# Design review: a helical minibinder for YceD

The target is YceD, a large ribosomal RNA subunit accumulation protein from Gammaproteobacteria.

Target sequence: MLNDSLPKYFDPRKYAHHESAIEGYLPLNQLKELCAVLASDEGDAFIHLDFRVDEDRRYIATGSLKTVVQVVCQRCMDSVSQELAVDLSLAFVYDEEHAKNIPSDYDPVVMTDGEVILADMVEQEIILALPIVAYHEESGCNPTAVKYASSTDDAPDDEQKPNPFSILANFKPSKS

Starting binder: NPALLLLKFAAVMRRGGGRRRAERVVEEFLERMPEADPELREEFRPMIEELREFRRERRAERAQ

The predicted pose of the binder on its target:
């Protein structure tokens, strides 16, 4: 049946109790943070999720995410296509404290007021699936031309600038 | 790409993933960098050093 309307927000608990599914295409250009690290915002992501309540009364979804993104080849600095196919096994929780108790075979998704923004969740999955380094399959790239044309912009050179990895502090032990 | 690494950590935070998932991101990065060509490794050297320090600090935390 041609049901291609994706919800913007969904309640995972209602979907799990009804054993509903989400399936459809999401334009990549709606995923702002992802597009900031892509070479192009063209294309779509395909998401498929089947919801259920598991044996321990968790709200879960299983399925897949598939997309083709354009990333920057780290050898020649030109665009390269990257196919991503991710198997999803998600558990929906009310807060970060509950996320700590999820078995390792699930990935937690924290609900906001009992709901999830589908696009945000899909964007996060793609970001996590992207390879940190990407190259063209063949080394026929011309890296000399790219290095010759590469920007010579000075990095922000503030001797007192904050640590660019300050986000890592969120994962350090609390002293309180 | 340093922006991508920061986005991965931000995604972990939004998922409520905590220390275990952050360690996985760090481990993936540190495993992939020896495979990168030397010029790319040199460009990311400060980042590599900070992530090794992060991993070292997490080990010290677990020892307590």

The site takes in the target's helix around Gln124 to Leu128, the following loop through Tyr135, and a largely hydrophobic stretch from Pro164 to Pro173. The binder meets it with three helices. Every structure and outcome here is computed, so statements about binding are predictions rather than measurements.

Swaps are always in the 64-residue binder, and each design is made from and compared with the current lead. Residues numbered above 64 belong to the target; lower numbers are the binder's unless marked otherwise.

## 1. Lys8Gln/Gly18Ala

This variant has lower predicted affinity than the starting binder. Lys8, in helix 1, hydrogen-bonds to the backbone of Ile127, Leu128 and Leu130 and lies against Ile132, while Gly18 only grazes Phe171. The variant cannot be placed reliably on the target. Shorter, neutral glutamine may be unable to replace lysine's bonds, though the alanine could also contribute.

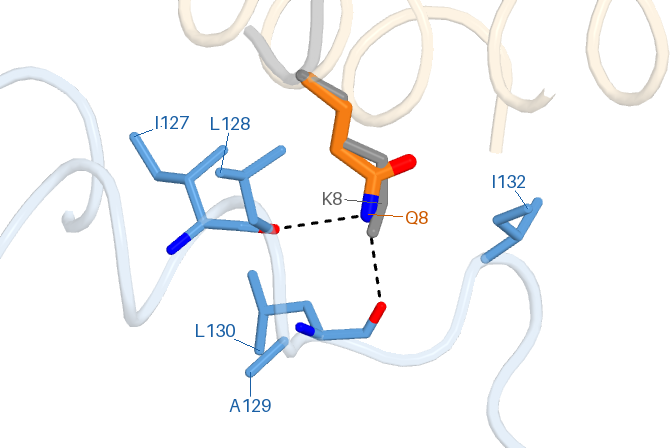
Lys8Gln beside Ile127, Leu128 and Leu130, with the old side chain gray, the new one orange and the target's residues blue. The close-ups each come from a single predicted structure, whose polar contacts are dashed; some don't hold up in repeat predictions, and the text doesn't count them.

## 2. Arg21Leu/Ala22Met

This design is expected to bind more strongly and becomes the current lead. In helix 2, Leu21 still touches Asp107 but gives up arginine's salt bridge, and Met22 takes over alanine's contact with Phe171. A longer, flexible side chain plausibly covers that ring better, but neither swap is tested alone. Elsewhere, Phe9 loses contact with Leu168, and Leu40 with Val133.

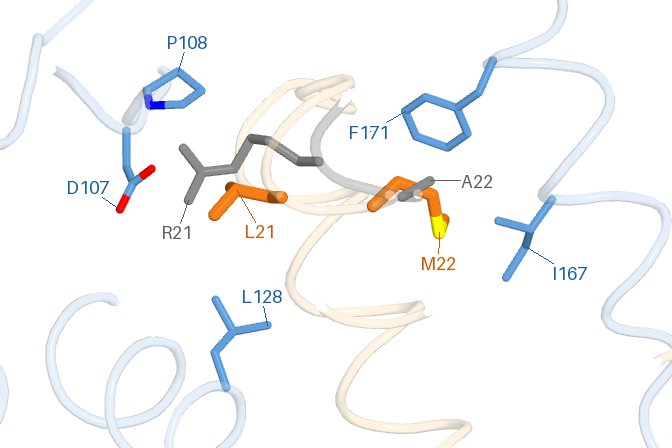
Arg21Leu/Ala22Met with the target's Asp107, Pro108 and Phe171.

## 3. Glu43His/Met47Trp

With these swaps, predicted recognition of the target stays about the same, and the current lead is kept. His43 replaces a salt bridge to Lys161 with a hydrogen bond. Trp47, in helix 3, retains methionine's contacts with Pro164 and Phe165 and also reaches Lys161. The added surface may offset the lost charge pair, or both changes may matter little.

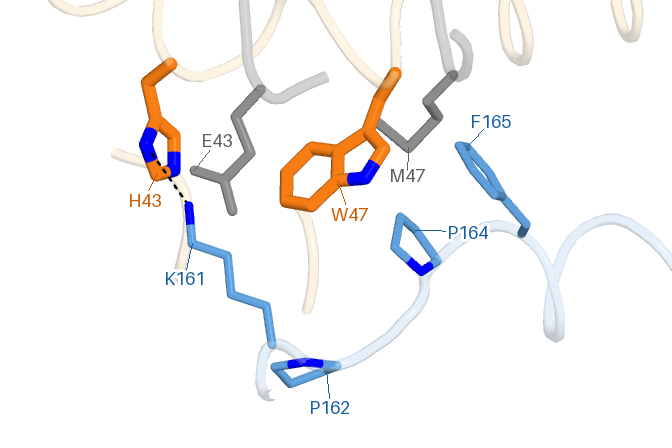
Glu43His/Met47Trp near the target's Lys161, Pro164 and Phe165.

## 4. Pro2Tyr/Leu40Ile

The computed verdict is an improved binder, and both swaps carry forward. Neither proline nor tyrosine at position 2, in the N-terminal loop, holds a steady contact here. In helix 3, Ile40 rests against Gln74, where leucine had no lasting partner, and elsewhere Leu5 gains Ile132. Closer hydrophobic packing could explain the gain, but the credit cannot be divided.

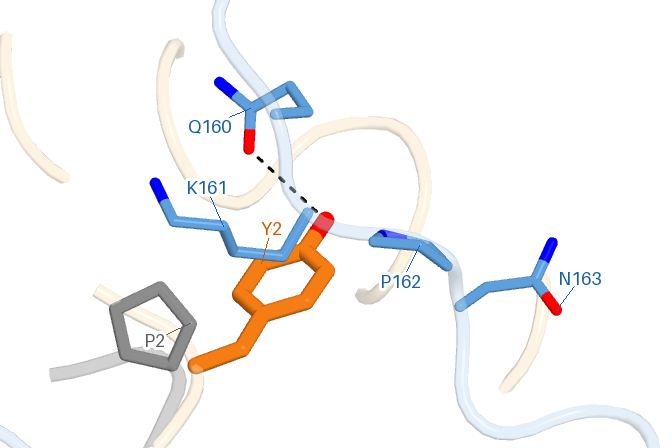
Pro2Tyr with the target's Gln160 through Asn163.

## 5. Arg19Ser/Leu21Trp

Predicted binding strength shrinks, so the current lead stays. Arg19 only brushes Phe171, and Leu21 lies lightly against Asp107 and Pro108. Both replacements hydrogen-bond to Asp107, and Trp21 also meets Leu128. However, the binder shifts, separating Phe9 from Ile167, Met13 from Asn170 and Arg20 from the Tyr106 backbone. The new bonds apparently do not repay that disruption.

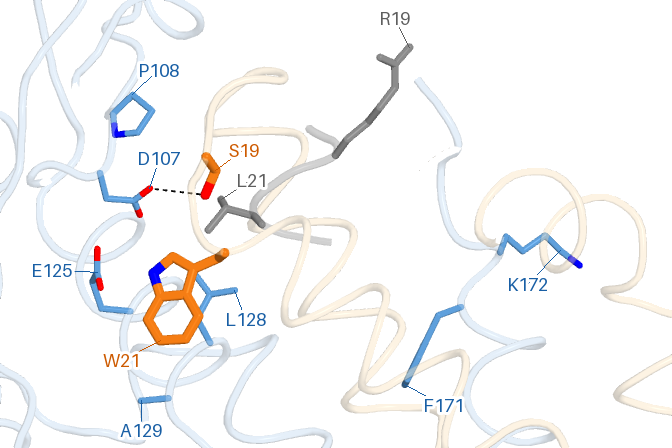
Arg19Ser/Leu21Trp with Asp107, Pro108, Leu128 and Phe171, the old and new side chains shown together.

## 6. Met47Ala

This single swap pushes predicted binding upward and joins the current lead. Met47 lies against Pro164, whereas Ala47 sits against Phe165. Phe9 also reaches Phe165, Ile40 gains Val133, and Arg32 bonds to the Val133 backbone, although Arg20 loses its bond to Tyr106. Alanine may let neighboring side chains settle closer. Size alone is an incomplete explanation, since tryptophan is tolerated in design 3.

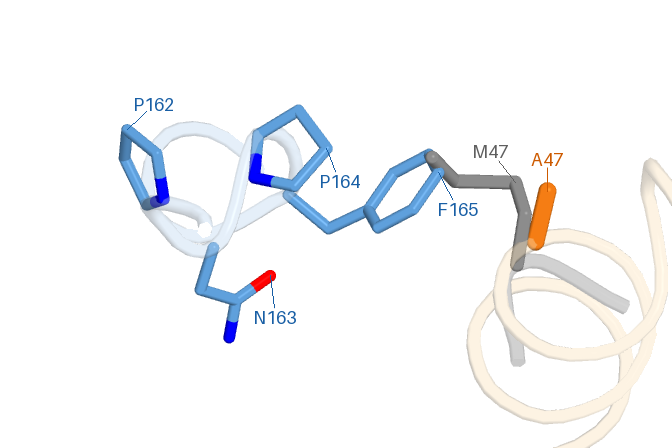
Met47Ala beside the target's Pro164 and Phe165.

## 7. Tyr2Val/Val12Ile

Predicted affinity is far lower, and neither swap is kept. In the current lead, Tyr2 now lies against Pro164 and Phe165; valine reaches only Pro164. Ile12 adds Leu128 to valine's contact with Phe171. Nearby, Arg15 gains a bond to the Pro108 backbone but loses Val109 and its bond to Gln124, and Arg14 leaves Gln124. Either the missing ring or crowding along helix 1 could be responsible.

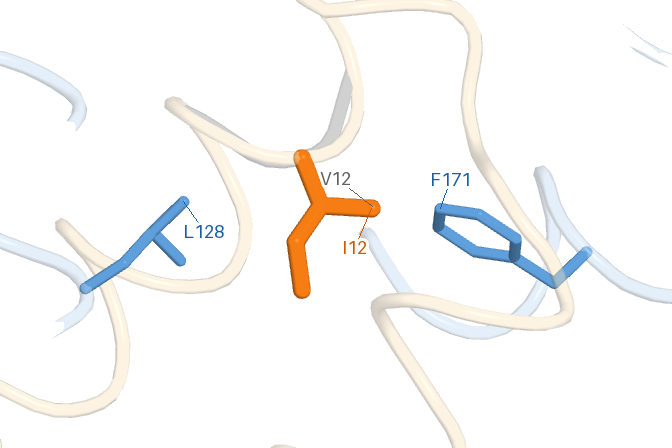
Val12Ile with the target's Leu128 and Phe171.

## 8. Leu7Ala/Lys8Phe

This variant is expected to bind far more weakly and is set aside. Leu7 normally nestles against the target's Glu33, Val37 and Ile127, and alanine offers much less surface. Phenylalanine at position 8 has no side-chain donor for the backbone oxygens that lysine engages. No dependable binding arrangement emerges, so these explanations rest on the original contacts.

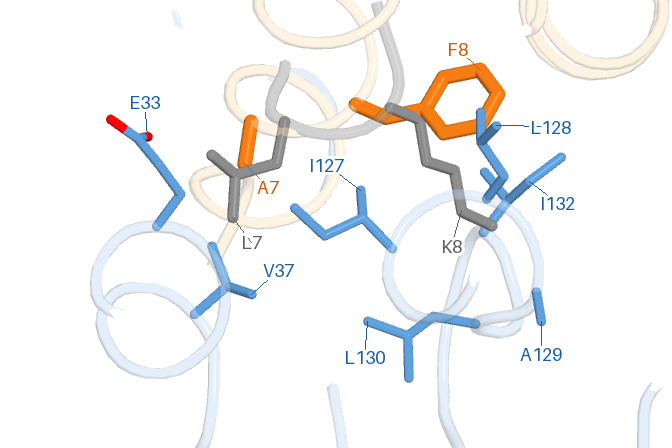
Leu7Ala/Lys8Phe with the target's Glu33, Val37, Ile127, Leu128 and Leu130.

## 9. Arg19Val/Ala47Phe

With this pair, modelled recognition deteriorates sharply, and the current lead holds. Val19 packs against Phe171, where arginine only skims Phe171, Pro173 and Ser174. Phe47 touches Pro164 as well as Phe165, and Phe9 gains Pro164. These added contacts do not explain the decline. The pair does remove the favorable alanine, but valine, a poor helix former, could also be costly.

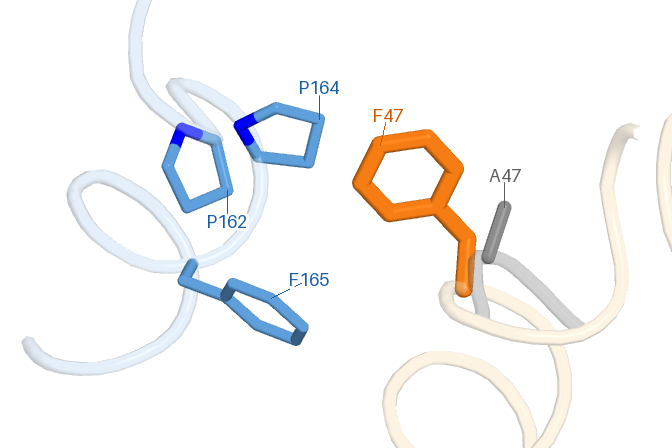
Ala47Phe near the target's Pro162, Pro164 and Phe165.

## 10. Met13Tyr/Arg15Tyr

The prediction is a severely impaired binder, which is not carried forward. Tyr13 keeps Phe171 but trades Ile167 for Asn170. Tyr15 preserves arginine's contact with Val109 and its bond to the Met121 backbone, and adds Leu128. However, the Gln124 hydrogen bond disappears, and the Glu125 salt bridge becomes a hydrogen bond. Elsewhere, Arg14 pairs with Asp120 and Leu4 loses Ile132. Removing a positive charge beside Glu125 is a plausible cost, though position 13 may share the blame.

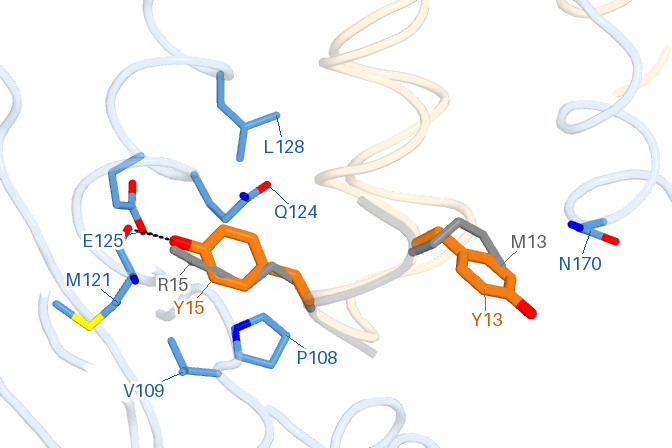
Met13Tyr/Arg15Tyr with the target's Val109, Met121, Gln124, Glu125 and Asn170.

## 11. Lys8Arg/Arg24Gln

Computed binding strength falls steeply, leaving the current lead in place. The variant's position on the target is uncertain. Arginine preserves the charge at position 8, but its broad, flat tip may not suit the backbone oxygens gathered around lysine's compact amine. Neutral Gln24 also cannot maintain helix 2's salt bridge to Asp107, so either swap could matter.

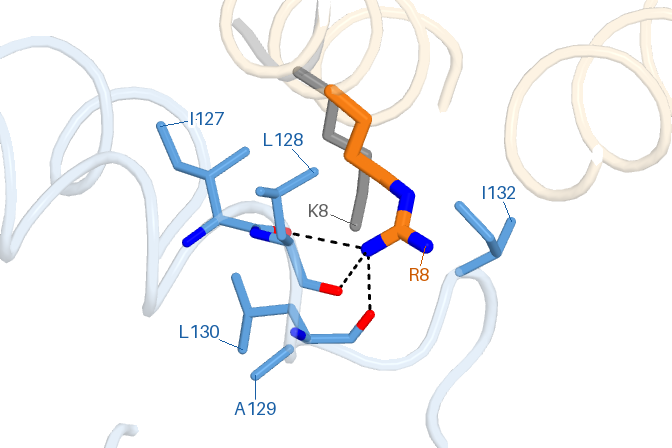
Lys8Arg beside the target's Ile127, Leu128, Leu130 and Ile132.

## 12. Leu21Val/Glu28Ile

These swaps drive predicted binding far downward and are dropped. Leu21 has only marginal contact with Asp107, as does Glu28 with Leu128, yet the variant finds no convincing placement. Such light contacts cannot account for the result. Two beta-branched residues might destabilize helix 2.

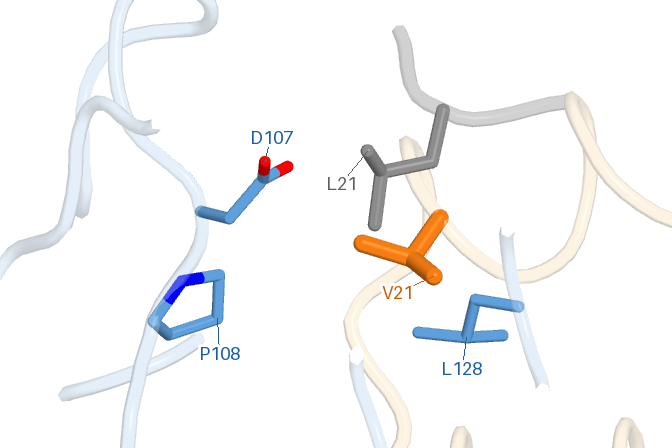
Leu21Val near the target's Asp107, Pro108 and Leu128.

## 13. Gly18Ser

Predicted affinity is similar, and glycine is retained. Ser18 rests against Pro108, whereas glycine just grazes Phe171. Arg19 gains packing and a backbone hydrogen bond at Phe171, and Arg20 bonds to the Ser104 backbone. This part of helix 2 seems to accept a small polar side chain without benefiting from the extra contacts.

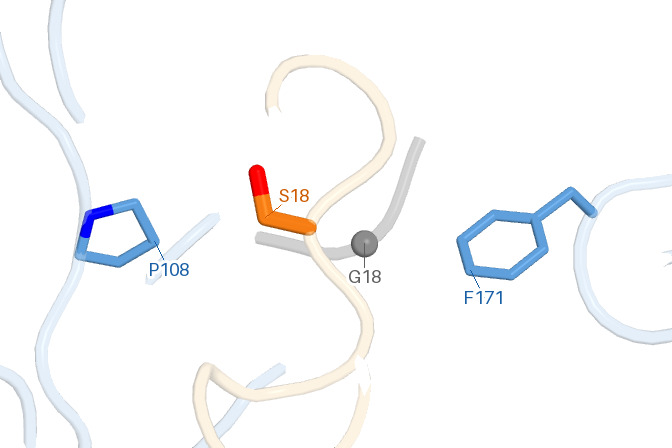
Gly18Ser with the target's Pro108 and Phe171.

## 14. Pro46Glu

This design is expected to bind much more weakly, so proline stays. Pro46, in helix 3, makes only slight contact with Phe165, and glutamate has no steady partner. The binder repositions: its Glu28 and Met33 meet Ile132 while Leu5 and Phe29 leave it, and its Asp37 loses a salt bridge to Arg75. Proline may shape helix 3 in a way that aligns these distant contacts.

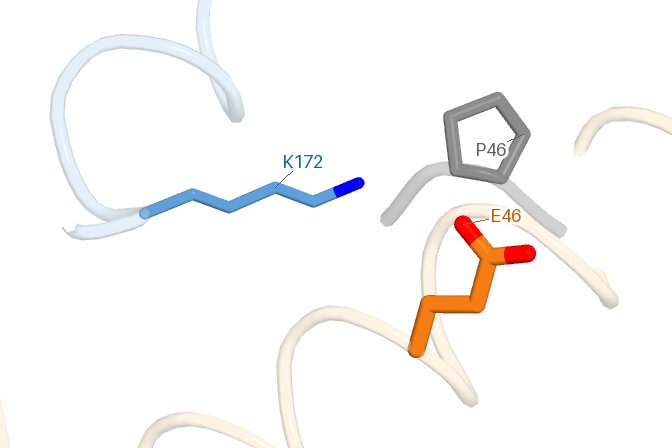
Pro46Glu, with the old binder laid onto the new pose and the target's Lys172 drawn.

## 15. Lys8Met/Leu21Lys

With these swaps, predicted recognition worsens greatly, and the current lead remains. No trustworthy complex is obtained. Methionine resembles lysine's hydrocarbon stem but lacks the amine that bonds to the backbone of Ile127, Leu128 and Leu130. Lys21 replaces a leucine that hardly reaches Asp107. The missing amine is the likelier cause, although it is not isolated.

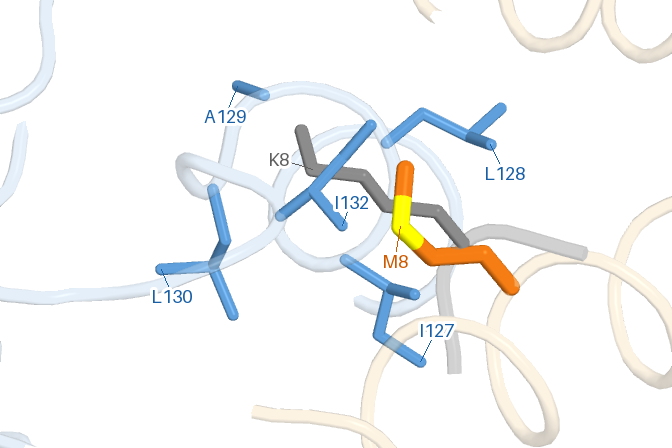
Lys8Met with the target's Ile127, Leu128, Leu130 and Ile132.

## 16. Leu6Gln/Glu28Asp

The modelled verdict is an equivalent binder, and the swaps are not adopted. Gln6 keeps leucine's contact with Pro164, while the shorter Asp28 loses a faint touch on Leu128. Arg19 gains Phe171, and both Arg32 and Ile40 release Val133. The tolerance of aspartate suggests that the Leu128 contact is dispensable, and position 6 apparently need not be hydrophobic.

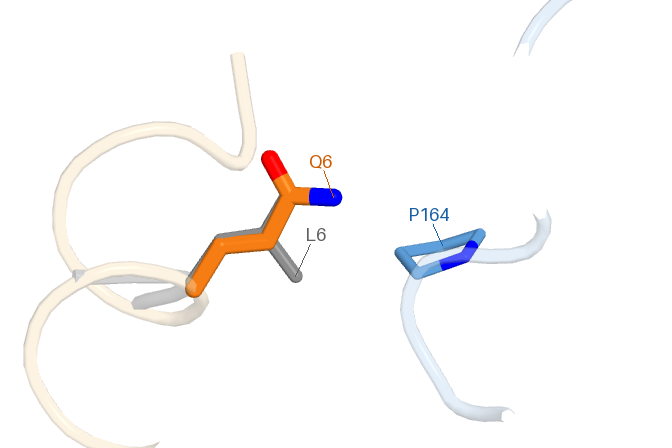
Leu6Gln beside the target's Pro164.

## 17. Tyr2Phe

Predicted binding weakens, so tyrosine is kept. Tyr2 lies against Pro164 and Phe165, but phenylalanine holds no steady contact, and Arg14 also loses Gln124. Only a hydroxyl separates the two residues. It may help position the ring, although no hydrogen bond from it to the target is seen.

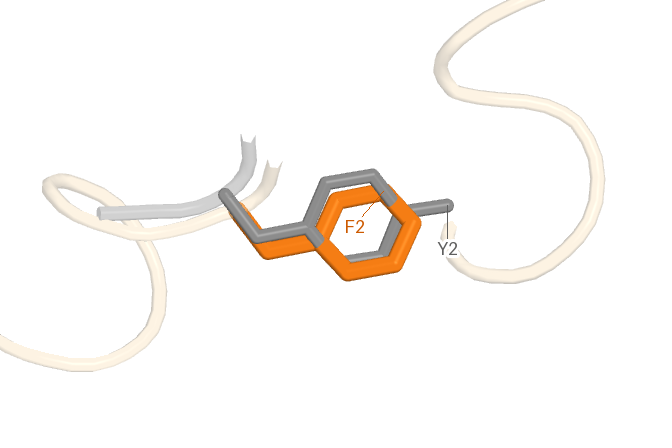
Tyr2Phe, with the old binder laid onto the new pose and no target residue close enough to draw.

## 18. Lys8Phe/Glu50Gln

This pair sends predicted binding sharply downward and is discarded. Again, the complex cannot be modelled with confidence. Glu50 lies against Phe165 in the current lead, and glutamine is close to it in shape. Phenylalanine removes lysine's ability to bond to the target's backbone, making position 8 the stronger suspect, as the other lysine replacements also suggest.

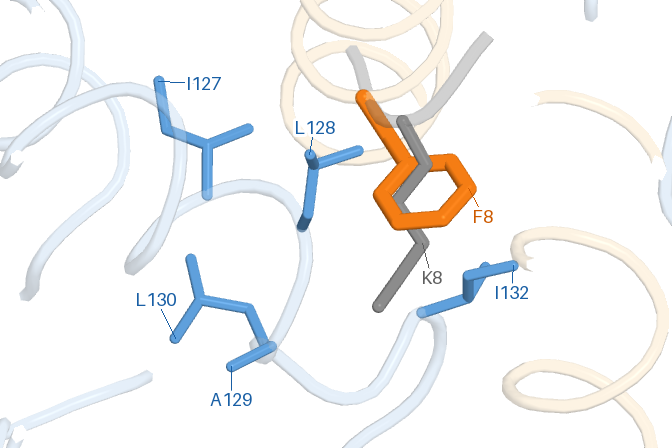
Lys8Phe beside the target's Ile127, Leu128, Leu130 and Ile132.

## The best design

The best design is number 6, which carries Pro2Tyr/Arg21Leu/Ala22Met/Leu40Ile/Met47Ala. It is predicted to bind far better than the starting binder, with a confidently modelled interface.

Final binder: NYALLLLKFAAVMRRGGGRRLMERVVEEFLERMPEADPEIREEFRPAIEELREFRRERRAERAQ

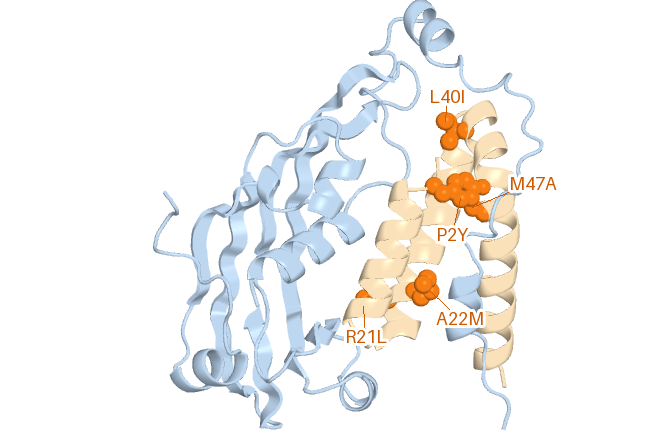
The whole final complex, with the target pale blue, the binder pale orange and the side chains that differ from the start as orange spheres.

## What the predictions favor

Helix 1 carries the core of the interface. The predictions favor lysine at position 8, bonding to the backbone of Ile127, Leu128 and Leu130. Every design replacing it loses a reliable placement, although each includes a second swap. They also favor keeping Arg15 against Gln124 and Glu125, and Leu7 against the target's Val37 and Ile127, again on evidence from paired swaps.

The stretch from Pro164 to Phe171 is met mainly by hydrophobic side chains: Phe9, Val12, Met13, Met22, Leu51 and Phe54. Single swaps support tyrosine over phenylalanine at position 2 and alanine over methionine at 47. Leu21, Met22 and Ile40 each arrive in a favorable pair. Around this core, the binder's Arg14, Arg24 and Asp37 complement the target's Glu33, Asp107 and Arg75, respectively.

Positions 6, 18 and 28 tolerate glutamine, serine and aspartate, respectively. The predictions argue against glutamate in place of Pro46 and, less directly, against adding beta-branched residues to helix 2. Extra contacts alone are a poor guide, particularly when they displace those that helix 1 already makes.